# Nanobody substitutions against a DUF6968 family protein

The target is a DUF6968 family protein from an unclassified Undibacterium, possibly a single domain of it.

Target sequence: MNNFLIERRWYAVSPDGVGADLSLSIAAPIKDHIDWGCAVSLGILDSHPSRIYGIDSWHAVQMAMSFIALRVRHFSETGWLFYWDKDGNPATPDDLITSGLSKSICSD

Starting nanobody, numbered sequentially: QVQLVESGGGLVQPGGSLRLSCAASGIIFSLSNVGWYRQAPGKQRELVARSYSDGTIYYADSVKGRFTISRDNDKSTVYLQMNSLKPEDTAVYYCNIPYRDAEDGFRQDSWGQGTQVTVSS

The two are predicted to dock like this:
């Protein structure tokens, strides 16, 4: 049984126009042999969760977040649309890997 | 369905080299963390090397400097180059790509059938 601790809630619209609540979540990292694993759920995007590993608990969470962002980008490329809520405020895959504060501070 | 096929094992003299391969199917290989484990008779299976999808690499202390893990995402294949082989490296070598089904939370990682490496004179 996975104990999800980290969650991002969006509203998603399929390529066919069907909208539903989307929950993207990461479970607490658990040591498995010599490295650490996080269960990851992509909610309605993929009914089969994944387990993402890192060398320690910190790395496992980083890897899980990167995995989610990449998978959401792939779904976006197939025509899925994402919103912060049903009011239609757009969300993008980049919102899973950056914060507004980080963008402000790290001008390259 | 994830499938893993190891190859490249054999009999080699001490100081020799072998290159193991593991071909994967049924997964998004570029997103996968891939590891090599080994199990000698009467011992527990131990992690030898792991290639994380972000480029991080782990080696067990006993093989650092002698073994090199690498991946070819185009061929969905992970390699283990084993140099300066010692009798202590004798084992069945398995590749592993972590996998878990959320429904029961206890489905095992994906493992191949293994390939025998024997180092003796």
């Amino acid at each position: 049984m996975n104990n999800f601790l980290i969650e991002r809630r969006w509203y998603a619209v399929s390529p066919d126009g069907v909208g539903a609540d989307l929950s993207l979540s990461i479970a607490a990292p658990i040591k498995d042999h010599i490295d650490w694993g996080c269960a990851v759920s992509l909610g309605i995007l993929d009914s089969h969760p994944s387990r993402i590993y890192g060398i320690d608990s910190w790395h496992a969470v980083q890897m899980a977040m990167s995995f989610i962002a990449l998978r959401v980008r792939h779904f976006s490329e197939t025509g899925w649309l994402f919103y912060w809520d049903k009011d239609g405020n757009p969300a993008t895959p980049d919102d899973l890997i950056t914060s507004g504060l980080s963008k402000s501070i790290c001008s390259d | 369905q994830v499938q893993l096929v190891e190859s490249g094992g054999g009999l080699v003299q001490p100081g020799g080299s072998l290159r193991l391969s593991c071909a994967a199917s049924g997964i998004i290989f570029s997103l996968s963390n891939v590891g090599w484990y080994r199990q000698a008779p009467g011992k527990q299976r131990e992690l030898v090397a792991r290639s994380y999808s972000d480029g991080t690499i782990y080696y067990a202390d006993s093989v650092k400097g002698r073994f090199t893990i690498s991946r070819d995402n185009d061929k969905s294949t992970v390699y283990l180059q084993m140099n300066s082989l010692k009798p202590e490296d004798t084992a069945v070598y398995y590749c592993n790509i972590p996998y878990r089904d959320a429904e029961d939370g206890f489905r095992q990682d994906s493992w191949g059938q293994g390939t025998q490496v024997t180092v003796s004179s």

All structures and binding effects here are computed, and none has been measured.

## A102M/D109G

The starting nanobody has no reliable pose, so its contacts are unknown. What happens when A102M lengthens one CDR3 side chain and D109G removes another?

The score is essentially unchanged. The pose remains uncertain, and the starting sequence stays.

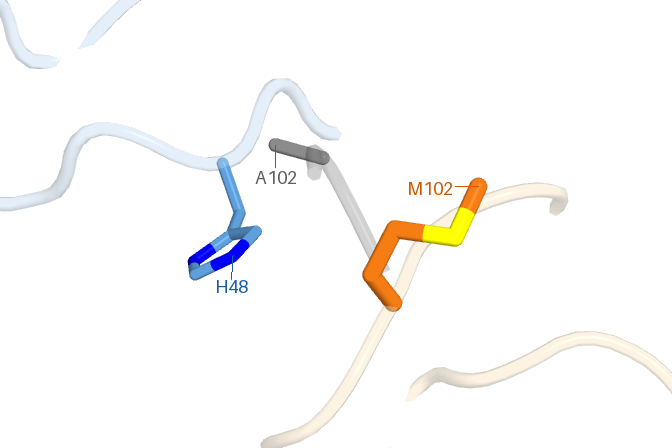
A102M near target H48, with the old binder laid onto the new pose; the old side chain is gray, the new one orange and the target blue. Dashes in these pictures mark polar contacts in a single prediction; only those that persist from model to model count as bonds in the text.

## T56I

Binder T56, in CDR2, likewise has no known partner. What does trading its hydroxyl for more hydrocarbon do?

The mutant scores above the start and becomes the best design so far. A pose emerges with I56 against target I55 and H59, probably helped by the added nonpolar surface.

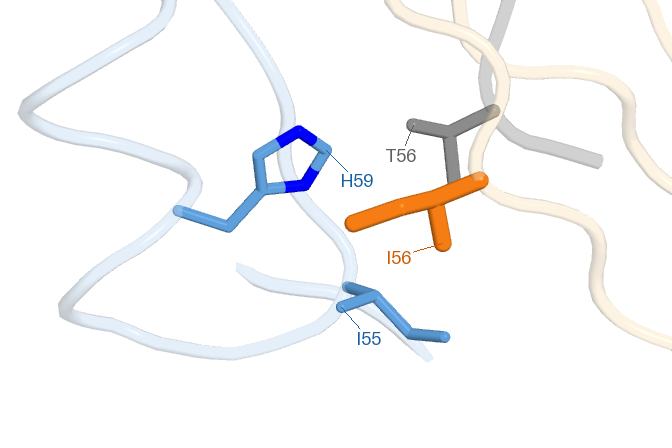
T56I with target I55 and H59.

## R50N/Y52K

In CDR2, R50 forms a salt bridge with target D35, while Y52 hydrogen-bonds to D35 and lies against target G54, I55 and H59. Can R50N/Y52K move the positive charge to position 52?

The predicted effect is strongly negative. No dependable pose survives, suggesting that lysine cannot replace the arginine and ring together.

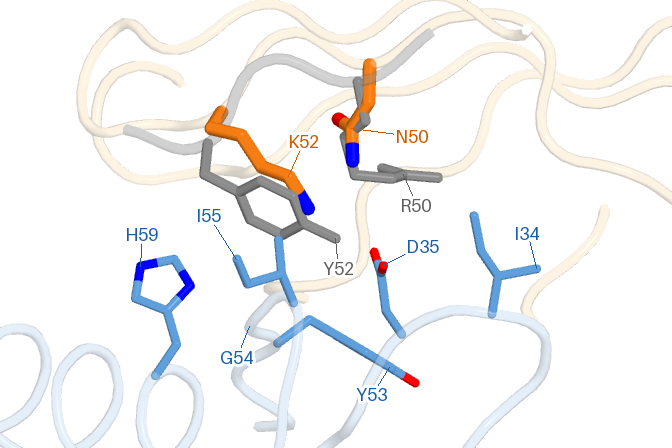
R50N/Y52K with target D35, G54, I55 and H59.

## Y52V/E103D

Unlike Y52, binder E103 in CDR3 has no lasting target contact. How does shortening both with Y52V/E103D fare?

This mutant scores far below the best design so far, and its pose is unresolved. Losing the tyrosine is the likelier cause, though it is not isolated here.

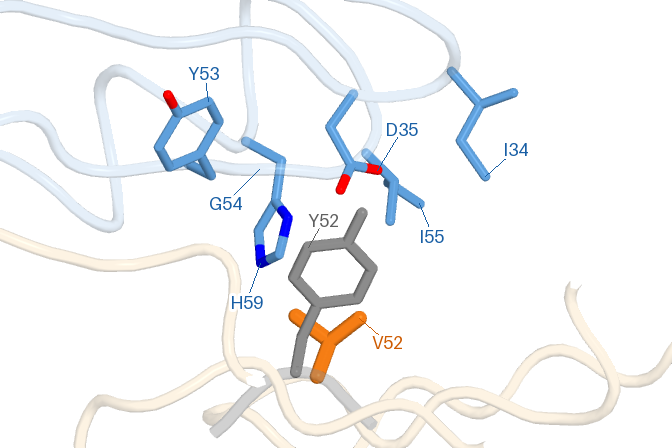
Y52V with target D35, G54, I55 and H59.

## D54H

Binder D54, in CDR2, hydrogen-bonds to target H59 and touches M63, both helical residues. Would histidine suit this spot?

D54H is predicted to impair binding. The pose becomes uncertain, perhaps because a small carboxylate partners H59 better than a ring does.

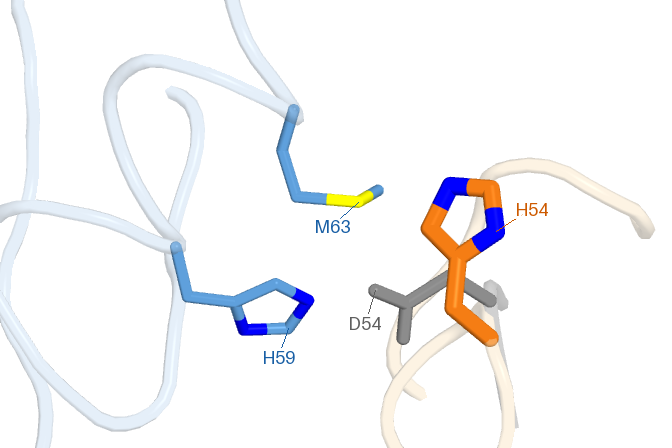
D54H with target H59 and M63.

## Y52Q

Glutamine can hydrogen-bond too. Can it take over from binder Y52 beside target D35 and I55?

By the score, the mutant is greatly inferior, and it has no trustworthy pose. This lone substitution shows that the tyrosine matters, apparently as more than a polar group.

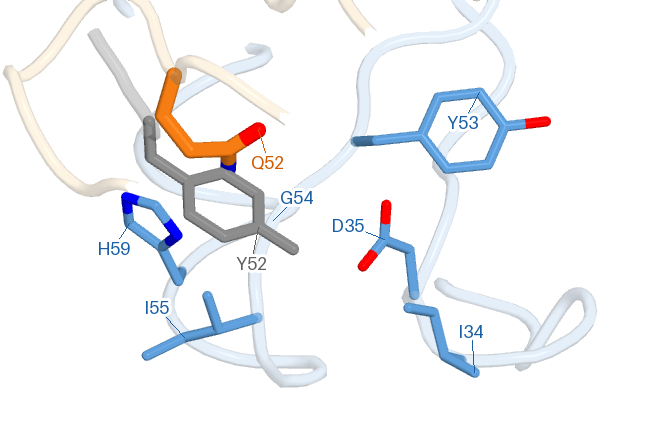
Y52Q with target D35, G54, I55 and H59.

## P98R/R107T

In CDR3, P98 only grazes target Y53, and R107 has no stable partner. What follows when P98R/R107T relocates the arginine?

The predicted effect is positive, and both substitutions are carried forward. R98 forms salt bridges with target D32 and D35 and rests against I34 and Y53. T107 hydrogen-bonds to the backbone of target R51 and also meets Y53.

The pose shifts: binder D109 reaches target I34, while binder L47 leaves it and I56 leaves target I55. Placing a positive charge by the acidic loop plausibly helps, but neither substitution earns sole credit.

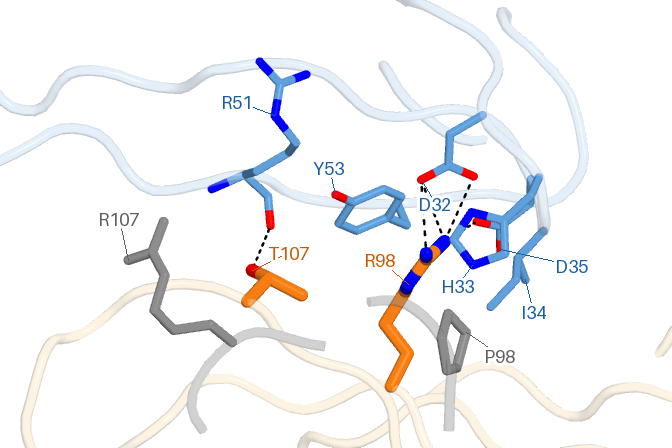
P98R/R107T with target D32, I34, D35, R51 and Y53, the old binder laid onto the new pose.

## D54Y

Binder D54 still sits against target H59 and M63. Does tyrosine, with its broad ring and hydroxyl, fit there?

The mutant scores well below the best design so far, and no reliable pose remains. As with histidine, added bulk or lost charge may be responsible.

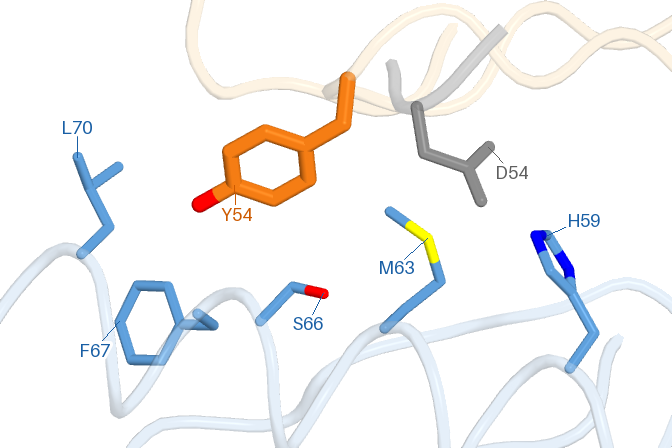
D54Y with target H59, M63, S66, F67 and L70.

## Y52A/D104N

Binder Y52 now also hydrogen-bonds to the backbone of target I55, while D104 in CDR3 brushes target H48. What does Y52A/D104N do?

It is predicted to impair binding severely. The nanobody docks differently, with A52 making no lasting contact and N104 skimming target F67 and L70. The missing tyrosine again seems the main cause.

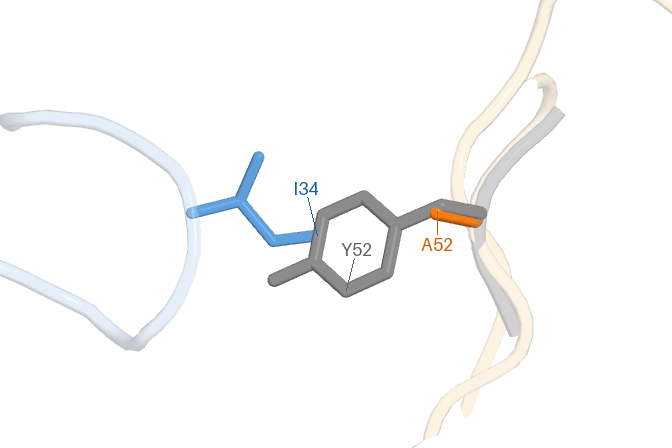
Y52A with target I34, the old binder laid onto the new pose.

## R100F/F106D

In CDR3, R100 hydrogen-bonds to target S50, and F106 lightly touches target H48. How does R100F/F106D, with a ring at the first site and an acid at the second, compare?

It is superior by the score and becomes the best design so far. F100 lies against target F67, and D106 engages target R51 through a salt bridge and a hydrogen bond to the R51 backbone. Binder G105 gains a backbone hydrogen bond to target S50, while Y52 loses its packing against target D35 but keeps that hydrogen bond. Aromatic pairing and charge matching may both contribute.

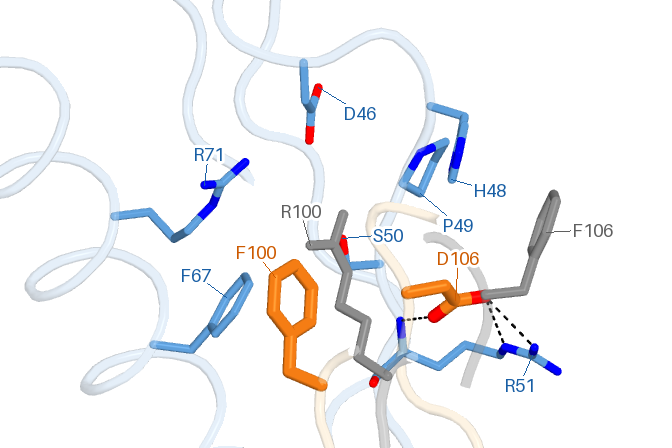
R100F/F106D with target H48, S50, R51 and F67.

## D104T

Binder D104 now hydrogen-bonds to target H48 through its own backbone. Does the side chain matter, then?

D104T scores below the best design so far. The backbone bond persists, so the contacts do not explain the drop.

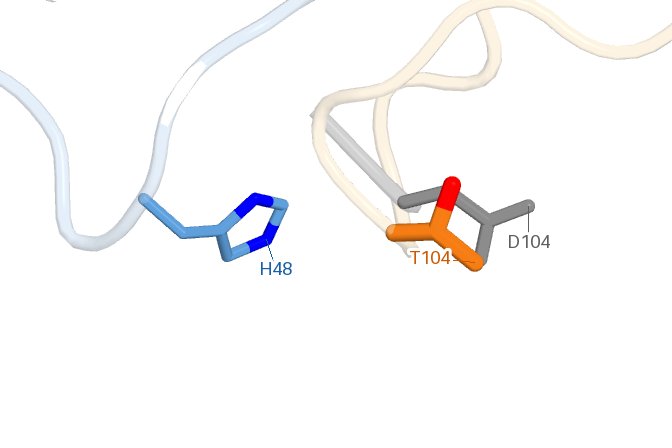
D104T with target H48.

## V34A

Binder V34, in CDR1, makes no persistent contact with the target. What does trimming it to alanine change?

The predicted effect is about neutral, and valine stays. Alanine does not engage the target either, which may explain the tolerance.

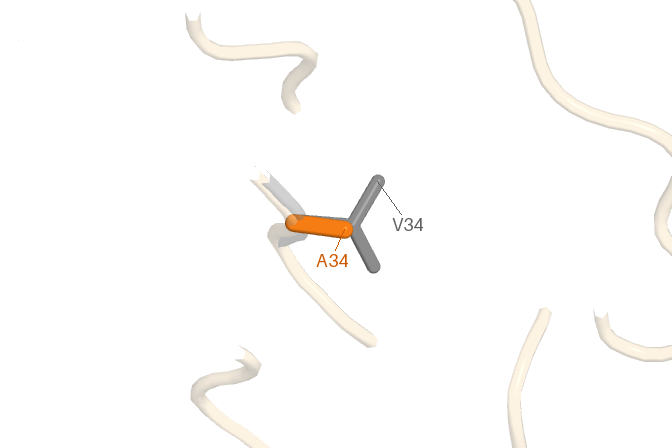
V34A, with no target residue close enough to draw.

## I56N/F100Q

Binder I56 rests on target H59, and F100 on target F67. How do the polar amides of I56N/F100Q perform?

The mutant is inferior by the score. N56 hardly reaches H59, while Q100 contacts target Y53 and hydrogen-bonds to its backbone. Binder D104 and D106 lose their bonds to target H48 and R51. The nonpolar pair may help seat the loops, though their shares cannot be separated.

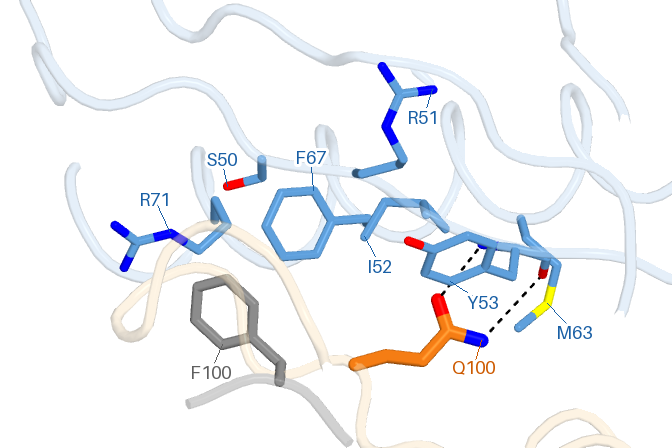
F100Q with target R51, Y53 and F67.

## Y52W/I56T

Binder Y52 hydrogen-bonds to target D35 and the I55 backbone, while I56 touches target H59. What comes of a larger ring and a restored threonine in Y52W/I56T?

The predicted effect is sharply negative. W52 still covers target G54, I55 and H59, but hydrogen-bonds to the Y53 backbone instead. T56 touches I55 and hydrogen-bonds to H59. Binder R98 loses target D32 and I34, and G105 loses target S50. Tryptophan may unsettle the wider interface, but undoing T56I could also cost something.

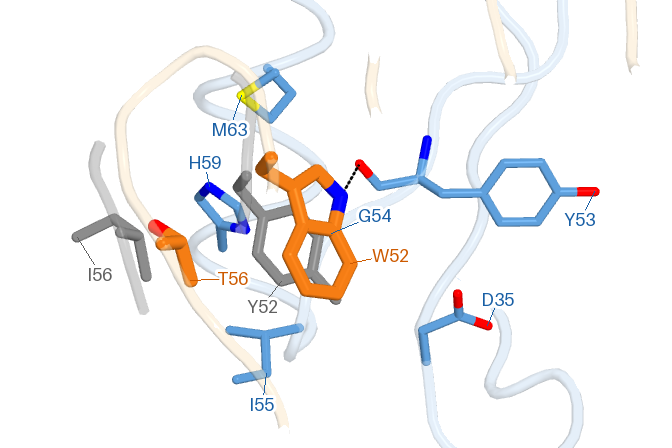
Y52W/I56T with target D35, Y53, G54, I55 and H59.

## N96W

Binder N96, at the base of CDR3, makes only glancing contact with target I34. What would tryptophan do here?

The mutant scores far below the best design so far. W96 finds no steady partner. Binder L47, I56 and F100 gain contacts with target I34, I55 and R71, respectively, but R98 loses target D32 and I34, and Y52 loses its bond to the I55 backbone. The bulk probably displaces these better interactions.

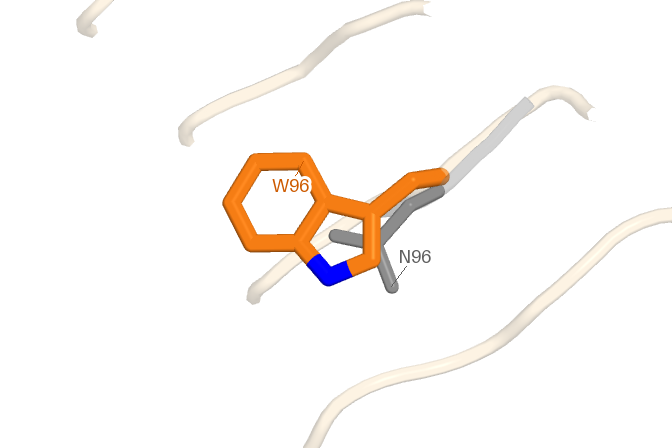
N96W, with the old binder laid onto the new pose and no target residue close enough to draw.

## Y52F/Y58F

In CDR2, Y52 and Y58 both lie against target I55, and Y52 also forms hydrogen bonds. Are the hydroxyls removed by Y52F/Y58F dispensable?

Their joint removal is predicted to impair binding greatly. Both rings still meet the target, and binder Y37 gains target I34, but F52 lacks the hydrogen bonds and D106 loses its salt bridge to target R51. The Y52 hydroxyl is the likelier loss, although Y58F is not tested alone.

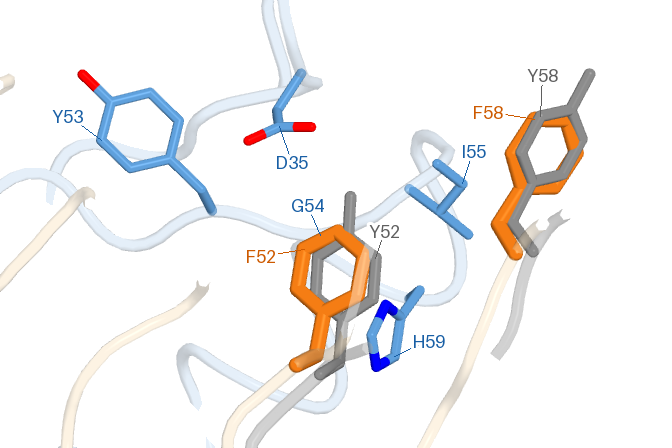
Y52F/Y58F with target D35, G54, I55 and H59.

## What this target wants

The best design overall carries T56I/P98R/R100F/F106D/R107T. It scores far above the start, with a moderately confident predicted interface.

Final sequence: QVQLVESGGGLVQPGGSLRLSCAASGIIFSLSNVGWYRQAPGKQRELVARSYSDGIIYYADSVKGRFTISRDNDKSTVYLQMNSLKPEDTAVYYCNIRYFDAEDGDTQDSWGQGTQVTVSS

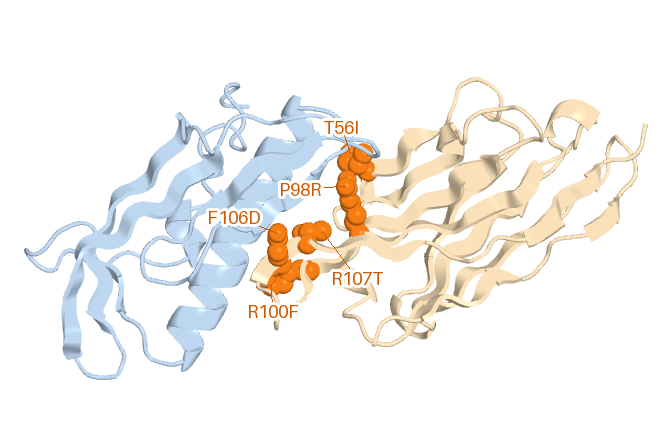
The final complex, with the target pale blue, the binder pale orange and the changed side chains as orange spheres.

In CDR2, the predictions favor tyrosine at 52, its ring against target G54, I55 and H59 and its hydroxyl available for hydrogen bonding. They also favor a small acid at 54 and isoleucine at 56, both beside target H59.

Elsewhere they favor matched chemistry, though the evidence comes from paired substitutions: arginines at binder 50 and 98 for the target's acidic D32–D35 loop, phenylalanine at 100 for target F67, and aspartate at 106 with threonine at 107 along the strand bearing target R51 and Y53. Aspartate is preferred to threonine at binder 104.

The predictions argue against replacing binder Y52, putting rings at 54, crowding 96 with tryptophan, or turning both 56 and 100 into polar amides.